# Designing a minibinder against a Sphingobium DUF2218 protein

The target is a DUF2218 domain-containing protein from an unclassified Sphingobium.

Target sequence, possibly a single domain: MAESHVTIATTNSRRYQSQLCKHWGHKLNVEEHETHAIVKLPQALLTMHADDDALNVHLRADEAEGLEAMKHVVTSHLDRFAFREAPFDYLWNDA

Starting minibinder: MTIREVEEAVERLIEAFRSGNLNSREVYRMIHAILYLIDVLIRMRRSADDEDRARIDDLGEALLDLYERILDRYKGLLDEEEDEADFN

Folding the sequences together gives this model.
């Protein structure tokens, strides 16, 4: 079991969350709730919480390799949608 | 690629979208092209001066808008299992 989280400073957090959910929604299991979204990625479970000033991202994986791979999947997609602000400083906390 | 080459590619994508009546294979190809071009623009943006950055930002916004329109128009087609198995 491996977990990591990162907080991304942005005032566009809800827009980026919605865009990520829409992008993955036709291929993957995506659950959108009032305060968060859950995406079942191939190698990790992604949970996103959008605040006014931050997008909070959490990944949970069975294996460390899957966790690292899904970090790259998430950040590459976020960089595309957050094109004008990218790249973010992704300070993942593996604790 | 150059900014001019990206501009021309974006124009072609917009024209293809406006022609309508795309099959699933054409839709997936268009989506992949859009994402590829956004990746190109991200790389170009890193070293761009202010003038080029403004052009790059306009192109990136056009591509994101087109992507949203494709997903909206072709949602039924995309909900069907077209096995690209590509979530990049």
């Amino acid at each position: 079991m491996a977990e990591s989280h990162v907080t991304i400073a942005t005032t566009n957090s809800r827009r980026y969350q919605s865009q990520l959910c829409k992008h993955w929604g036709h291929k993957l299991n995506v659950e959108e709730h009032e305060t968060h979204a859950i995406v079942k990625l191939p190698q990790a479970l992604l949970t996103m919480h959008a605040d006014d000033d931050a997008l909070n991202v959490h990944l949970r994986a069975d294996e460390a390799e899957g966790l690292e791979a899904m970090k790259h999947v998430v950040t590459s997609h976020l960089d595309r949608f957050a094109f004008r602000e990218a790249p973010f400083d992704y300070l993942w906390n593996d604790a | 690629m150059t900014i001019r080459e990206v501009e021309e590619a974006v124009e072609r994508l917009i024209e293809a979208f406006r022609s309508g009546n795309l099959n699933s294979r054409e839709v997936y190809r268009m989506i992949h092209a859009i994402l590829y071009l956004i990746d190109v623009l991200i790389r170009m943006r890193r070293s761009a001066d202010d003038e080029d950055r403004a052009r790059i930002d306009d192109l990136g916004e056009a591509l994101l808008d087109l992507y949203e329109r494709i997903l909206d128009r072709y949602k039924g087609l995309l909900d069907e299992e077209e096995d690209e198995a590509d979530f990049n």

Every structure and outcome here is a computed prediction, and no binding has been measured.

## Candidate 1

Q: What happens with Y67F and E68I, in the binder's helix 3?

A: The candidate is predicted to bind worse. In the parent sequence, Tyr67 hydrogen-bonds to target His23 and rests against target Phe81, while Glu68 forms a salt bridge with target Lys22. The mutations remove the hydroxyl and the charge, and no reliable binding arrangement emerges. Either loss could matter.

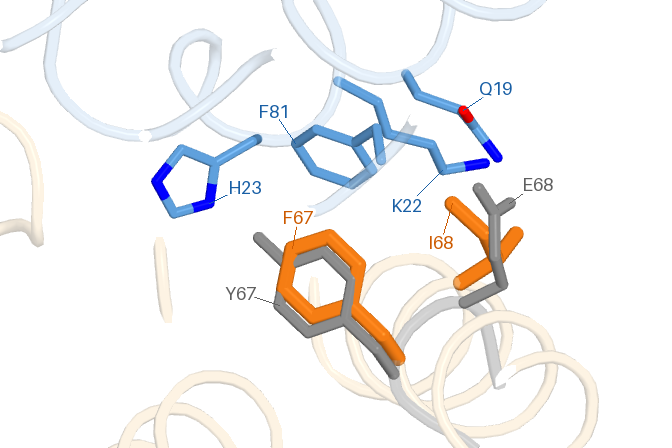
Y67F and E68I with target Lys22, His23 and Phe81; old side chains are gray, new ones orange and target residues blue. The close-ups each come from a single predicted structure, whose polar contacts are dashed; the text follows the consensus of the predictions, so the two can differ.

## Candidate 2

Q: How about R45Y in helix 2 with L64P in helix 3?

A: The predicted effect is strongly negative, and the binder's placement becomes uncertain. Binder Arg45 had hydrogen-bonded to the backbone of target Arg84, and Leu64 had nestled against target Phe81 and Phe83. Proline disrupts helices, making it a natural suspect, but the tyrosine may contribute too.

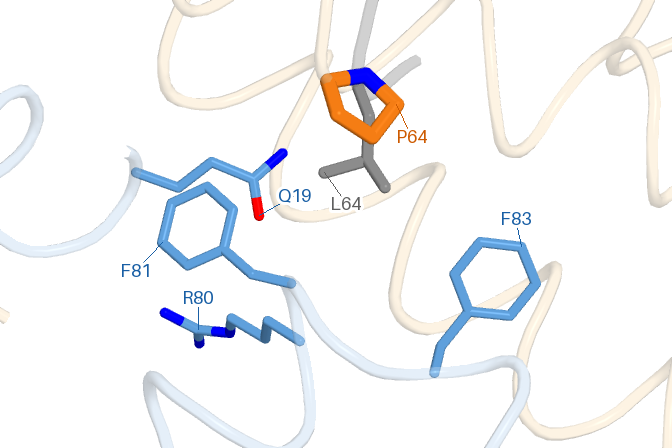
L64P with target Arg80, Phe81 and Phe83.

## Candidate 3

Q: What does I38Q do on its own, in helix 2?

A: It is expected to reduce affinity sharply. Binder Ile38 lies against target Arg80, whose long hydrocarbon stem can make nonpolar contacts. With glutamine, the complex cannot be modelled with confidence. A polar amide probably makes a poor substitute for the branched, greasy side chain.

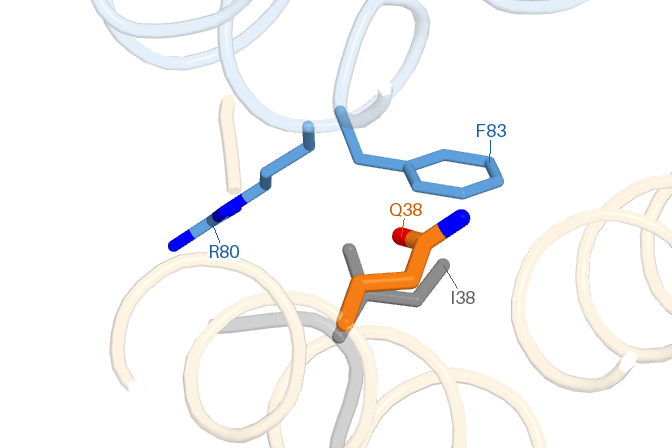
I38Q with target Arg80 and Phe83.

## Candidate 4

Q: What follows from E61D and D79R, both in helix 3?

A: This candidate is predicted to bind better and becomes the parent sequence. Binder Asp61 keeps the glutamate's salt bridge to target Arg84. At binder position 79, aspartate only grazed target His26, whereas the longer arginine lies against it and hydrogen-bonds to the backbone of target Gly25. That reach may explain the gain, though the mutations come together.

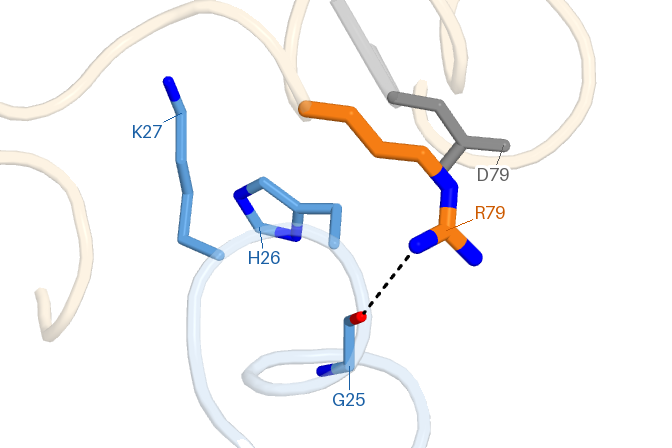
D79R with target Gly25, His26 and Lys27.

## Candidate 5

Q: How does R45Y fare alongside D72W, in helix 3?

A: It is predicted to bind far worse, with no dependable model of the complex. Bulky aromatics replace both the binder's Arg45, a partner of target Arg84, and its Asp72, which formed a salt bridge with target Lys22. R45Y has now appeared in two large setbacks, but never alone.

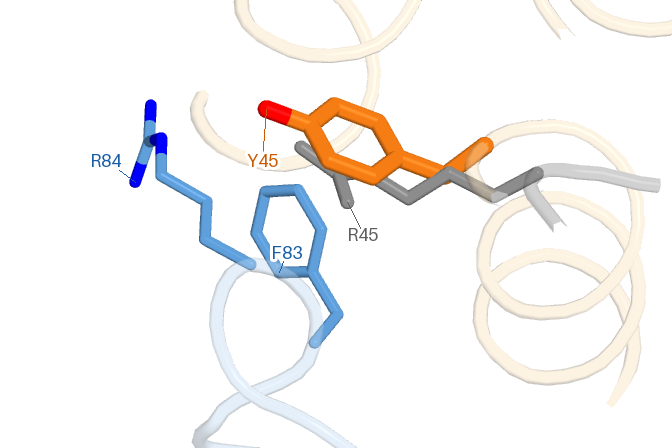
R45Y with target Phe83 and Arg84.

## Candidate 6

Q: What comes of I42V in helix 2 and R79Y in helix 3?

A: The predicted effect is negative. Binder Ile42 touches target Asp79, Arg80 and Phe83, but the smaller valine reaches only Phe83. Binder Tyr79 preserves the arginine's contacts with target Gly25 and His26 and adds Lys27. The thinner packing at position 42 therefore looks the likelier cause.

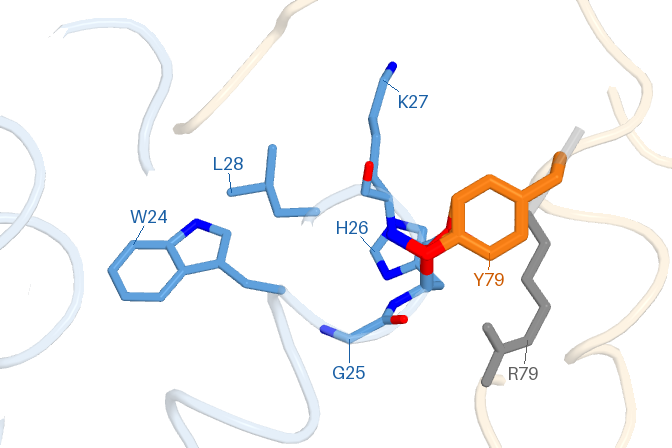
R79Y with target Gly25, His26 and Lys27.

## Candidate 7

Q: What about L64F and R79K, both in helix 3?

A: Together they are expected to reduce affinity greatly, and the binder finds no convincing position. Phenylalanine may be too bulky where Leu64 fitted against target Phe81 and Phe83. Lysine keeps the charge of binder Arg79 but may not reproduce its bond to target Gly25. Their effects cannot be separated.

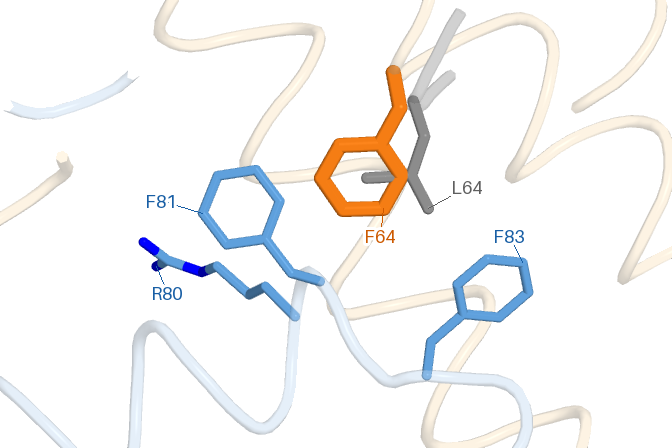
L64F with target Arg80, Phe81 and Phe83.

## Candidate 8

Q: Where do D61W and L71Q, also in helix 3, lead?

A: The candidate is predicted to bind much worse. Binder Trp61 touches target Arg84 but cannot form the aspartate's salt bridge. Gln71 trades leucine's packing against target Lys22 for hydrogen bonds to target His23 and His26, and binder Arg79 gains one to the His26 backbone. The new bonds apparently fail to repay what is lost.

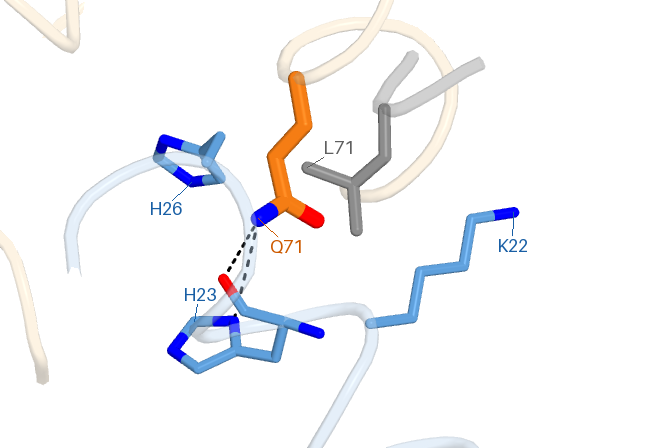
L71Q with target Lys22, His23 and His26.

## Candidate 9

Q: What is the effect of M30Q in helix 2 with R79M?

A: Predicted binding is about unchanged, so the parent sequence stays. Binder position 30 has no lasting target contact with either residue. Met79 still lies against target His26 but loses the hydrogen bond to target Gly25, suggesting that this bond is dispensable.

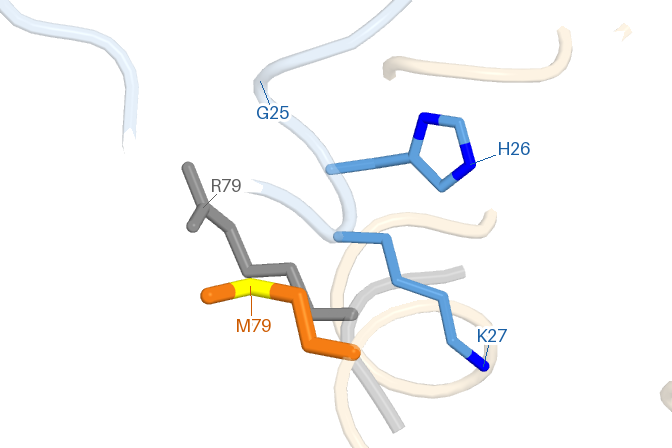
R79M with target Gly25, His26 and Lys27.

## Candidate 10

Q: What does L35R do alone, in helix 2?

A: It is expected to enhance affinity and is carried forward. Like leucine, binder Arg35 leans on target Arg80, although it brings positive charges together. Binder Ile42 shifts from target Arg80 to Ala86, Leu71 leaves target Lys22, and Arg79 loses its bond to target Gly25. These contacts do not readily explain the gain.

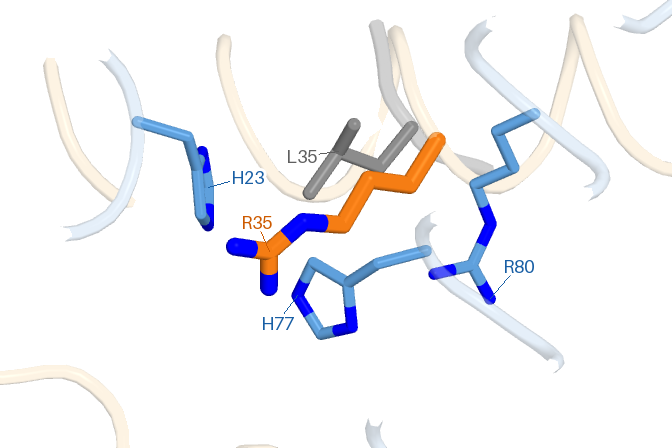
L35R with target His23, His77 and Arg80.

## Candidate 11

Q: How do E81Q and E82F play out in the binder's C-terminal loop?

A: The predicted effect is negative. Neither glutamate held a persistent target contact, nor does Gln81, while the new Phe82 gains a backbone hydrogen bond with target Lys27. Contacts alone do not account for the decline, but shedding negative charge might weaken attraction to this basic surface.

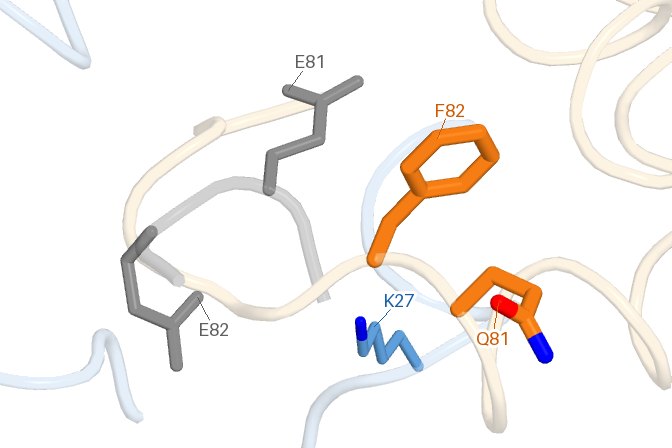
E82F and E81Q with target Lys27, the old binder overlaid on the new pose.

## Candidate 12

Q: What happens with R35E and the loop mutation A85E?

A: This candidate is predicted to bind far better and becomes the parent sequence. Binder Glu35 still rests on target Arg80, now without the charge repulsion, though no salt bridge appears. Glu85, like the alanine, has no stable partner. Binder Leu71 and Asn88 gain contacts with target His23. Better charge matching is a plausible reason, but neither mutation is isolated.

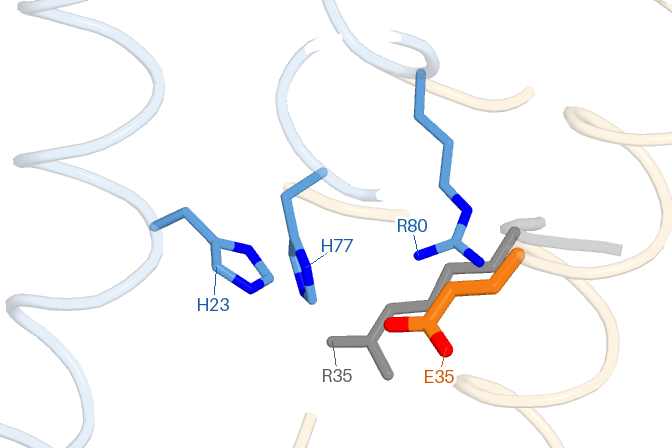
R35E with target His23, His77 and Arg80.

## Candidate 13

Q: What about L78I in helix 3 with N88L at the C-terminus?

A: The predicted effect is positive, and both are kept. Binder Ile78 settles against target Lys27, which leucine only brushed. Leu88 retains the asparagine's backbone hydrogen bond to target His23, adds others to Trp24 and His77, and tucks against target Leu28, Pro42 and Val73.

Binder Phe87 gives up its contacts with target Trp24, Leu28 and Pro42, while binder Asp72, Asp83 and Glu84 engage target His26, Lys27 and Pro42, respectively. The tail seems to rearrange around a new hydrophobic anchor, although L78I may share the credit.

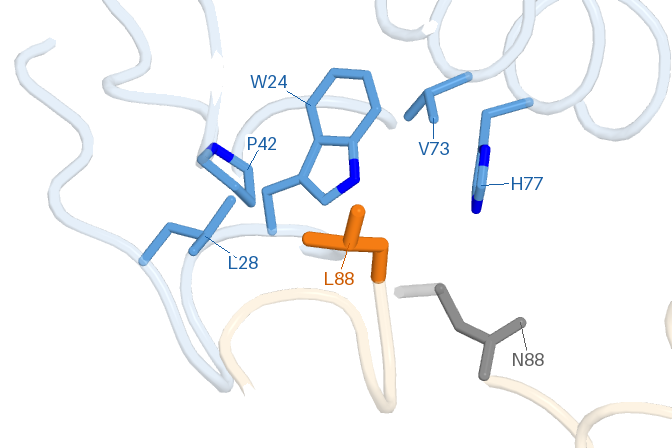
N88L with target Trp24, Leu28, Pro42, Val73 and His77.

## Candidate 14

Q: What does D61E, restoring the starting residue, do alone?

A: The predicted effect is neutral, and the parent sequence keeps Asp61. Glutamate maintains the salt bridge to target Arg84 and adds packing with Phe83 and Arg84. Either acid seems to serve, which hints that D79R drove the gain in candidate 4.

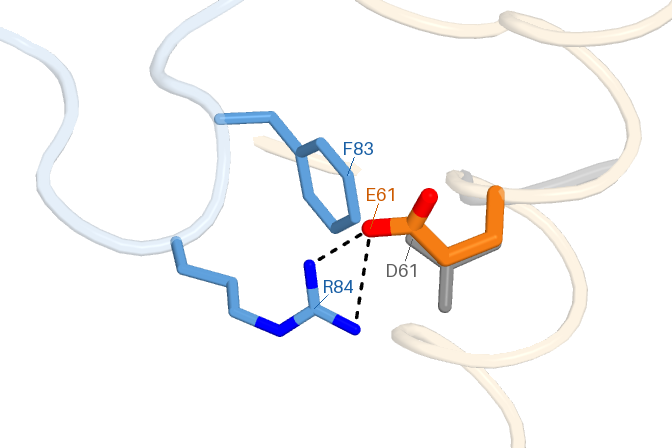
D61E with target Phe83 and Arg84.

## Candidate 15

Q: How does E35R fare with E85Y?

A: The pair is expected to reduce affinity. Binder Arg35 again puts a positive charge beside target Arg80. In the current parent sequence, Glu85 touches target Pro42 and hydrogen-bonds to target Gln43; tyrosine does neither, and binder Asp86 loses its backbone bond with target Lys27. Repulsion and a looser tail could both contribute.

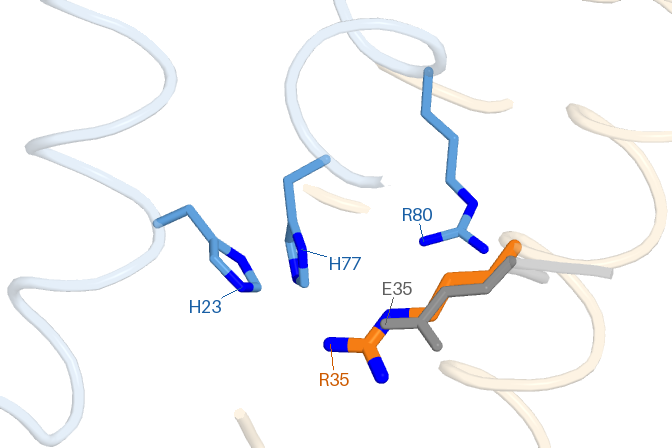
E35R with target His23, His77 and Arg80.

## Candidate 16

Q: What if D61E is combined with D39G, in helix 2?

A: The candidate is predicted to bind worse. Binder Glu61 keeps the salt bridge to target Arg84, but glycine erases the one between binder Asp39 and target Arg80. Since D61E alone was neutral, D39G is the likely cause, through the lost charge pair or glycine's tendency to loosen helices.

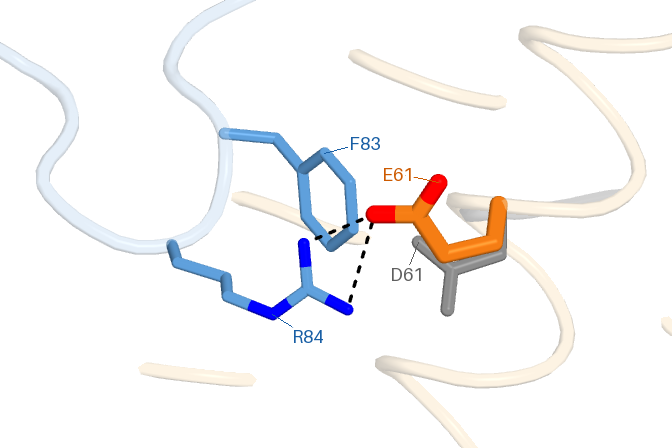
D61E with target Phe83 and Arg84.

## Candidate 17

Q: What results from I38W with the loop mutation E84W?

A: The predicted effect is strongly negative. Binder Trp38 keeps contact with target Arg80 and adds Phe83, while Trp84 keeps target Pro42 and adds Lys27. Yet binder Leu64, Tyr67 and Leu71 lose their packing with target Phe83, Phe81 and His23, respectively. The extra bulk may push helix 3 out of place.

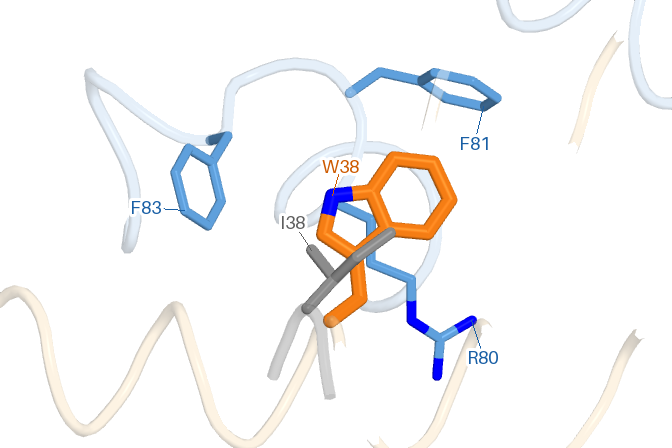
I38W with target Arg80, Phe81 and Phe83.

## Candidate 18

Q: What do R45Q and the loop mutation D83W bring?

A: They are expected to reduce affinity. Binder Gln45 avoids the arginine's charge repulsion with target Arg84 but abandons its packing and hydrogen bond there, bonding instead to the backbones of target Phe83 and Ala86. Binder Trp83 merely skims target Lys27, with which Asp83 made a backbone hydrogen bond. Neighbouring tail contacts also disappear, so either mutation could be responsible.

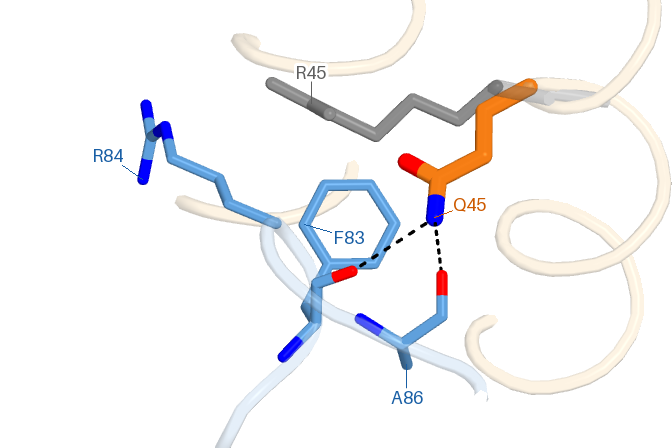
R45Q with target Phe83, Arg84 and Ala86.

## What this target wants from a binder

The best design is candidate 13, which carries L35E, E61D, L78I, D79R, A85E and N88L relative to the start. It is predicted to bind far better than the starting design, with a confidently modelled interface.

Final sequence: MTIREVEEAVERLIEAFRSGNLNSREVYRMIHAIEYLIDVLIRMRRSADDEDRARIDDLGDALLDLYERILDRYKGLIREEEDEEDFL

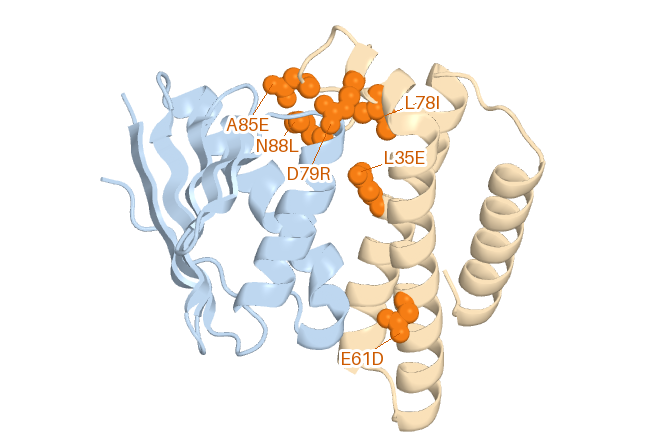
The final complex, with the target pale blue, the binder pale orange and side chains that differ from the start as orange spheres.

The predictions favor medium-sized aliphatic side chains at binder positions 38, 42 and 64, against target Arg80, Phe81 and Phe83. Acids surround this core: binder Glu35 and Asp39 at target Arg80, Asp57 and either acid at 61 at target Arg84, and Glu68 at target Lys22. Binder Arg45 stays despite its charge, hydrogen-bonding to the target's Arg84 backbone.

Further along, the favored design places Tyr67 and Leu71 against target His23, Ile78 against target Lys27, and a long side chain at 79 against target His26. Its acidic tail follows target Lys27, Pro42 and Gln43, ending with Leu88 among target Leu28, Pro42 and Val73.

The predictions argue against glutamine at binder position 38 and glycine at 39. With less certainty, since these mutations came in pairs, they also discourage shrinking Ile42, replacing Arg45, putting proline or large aromatics in the core, and removing acids from the interface or tail.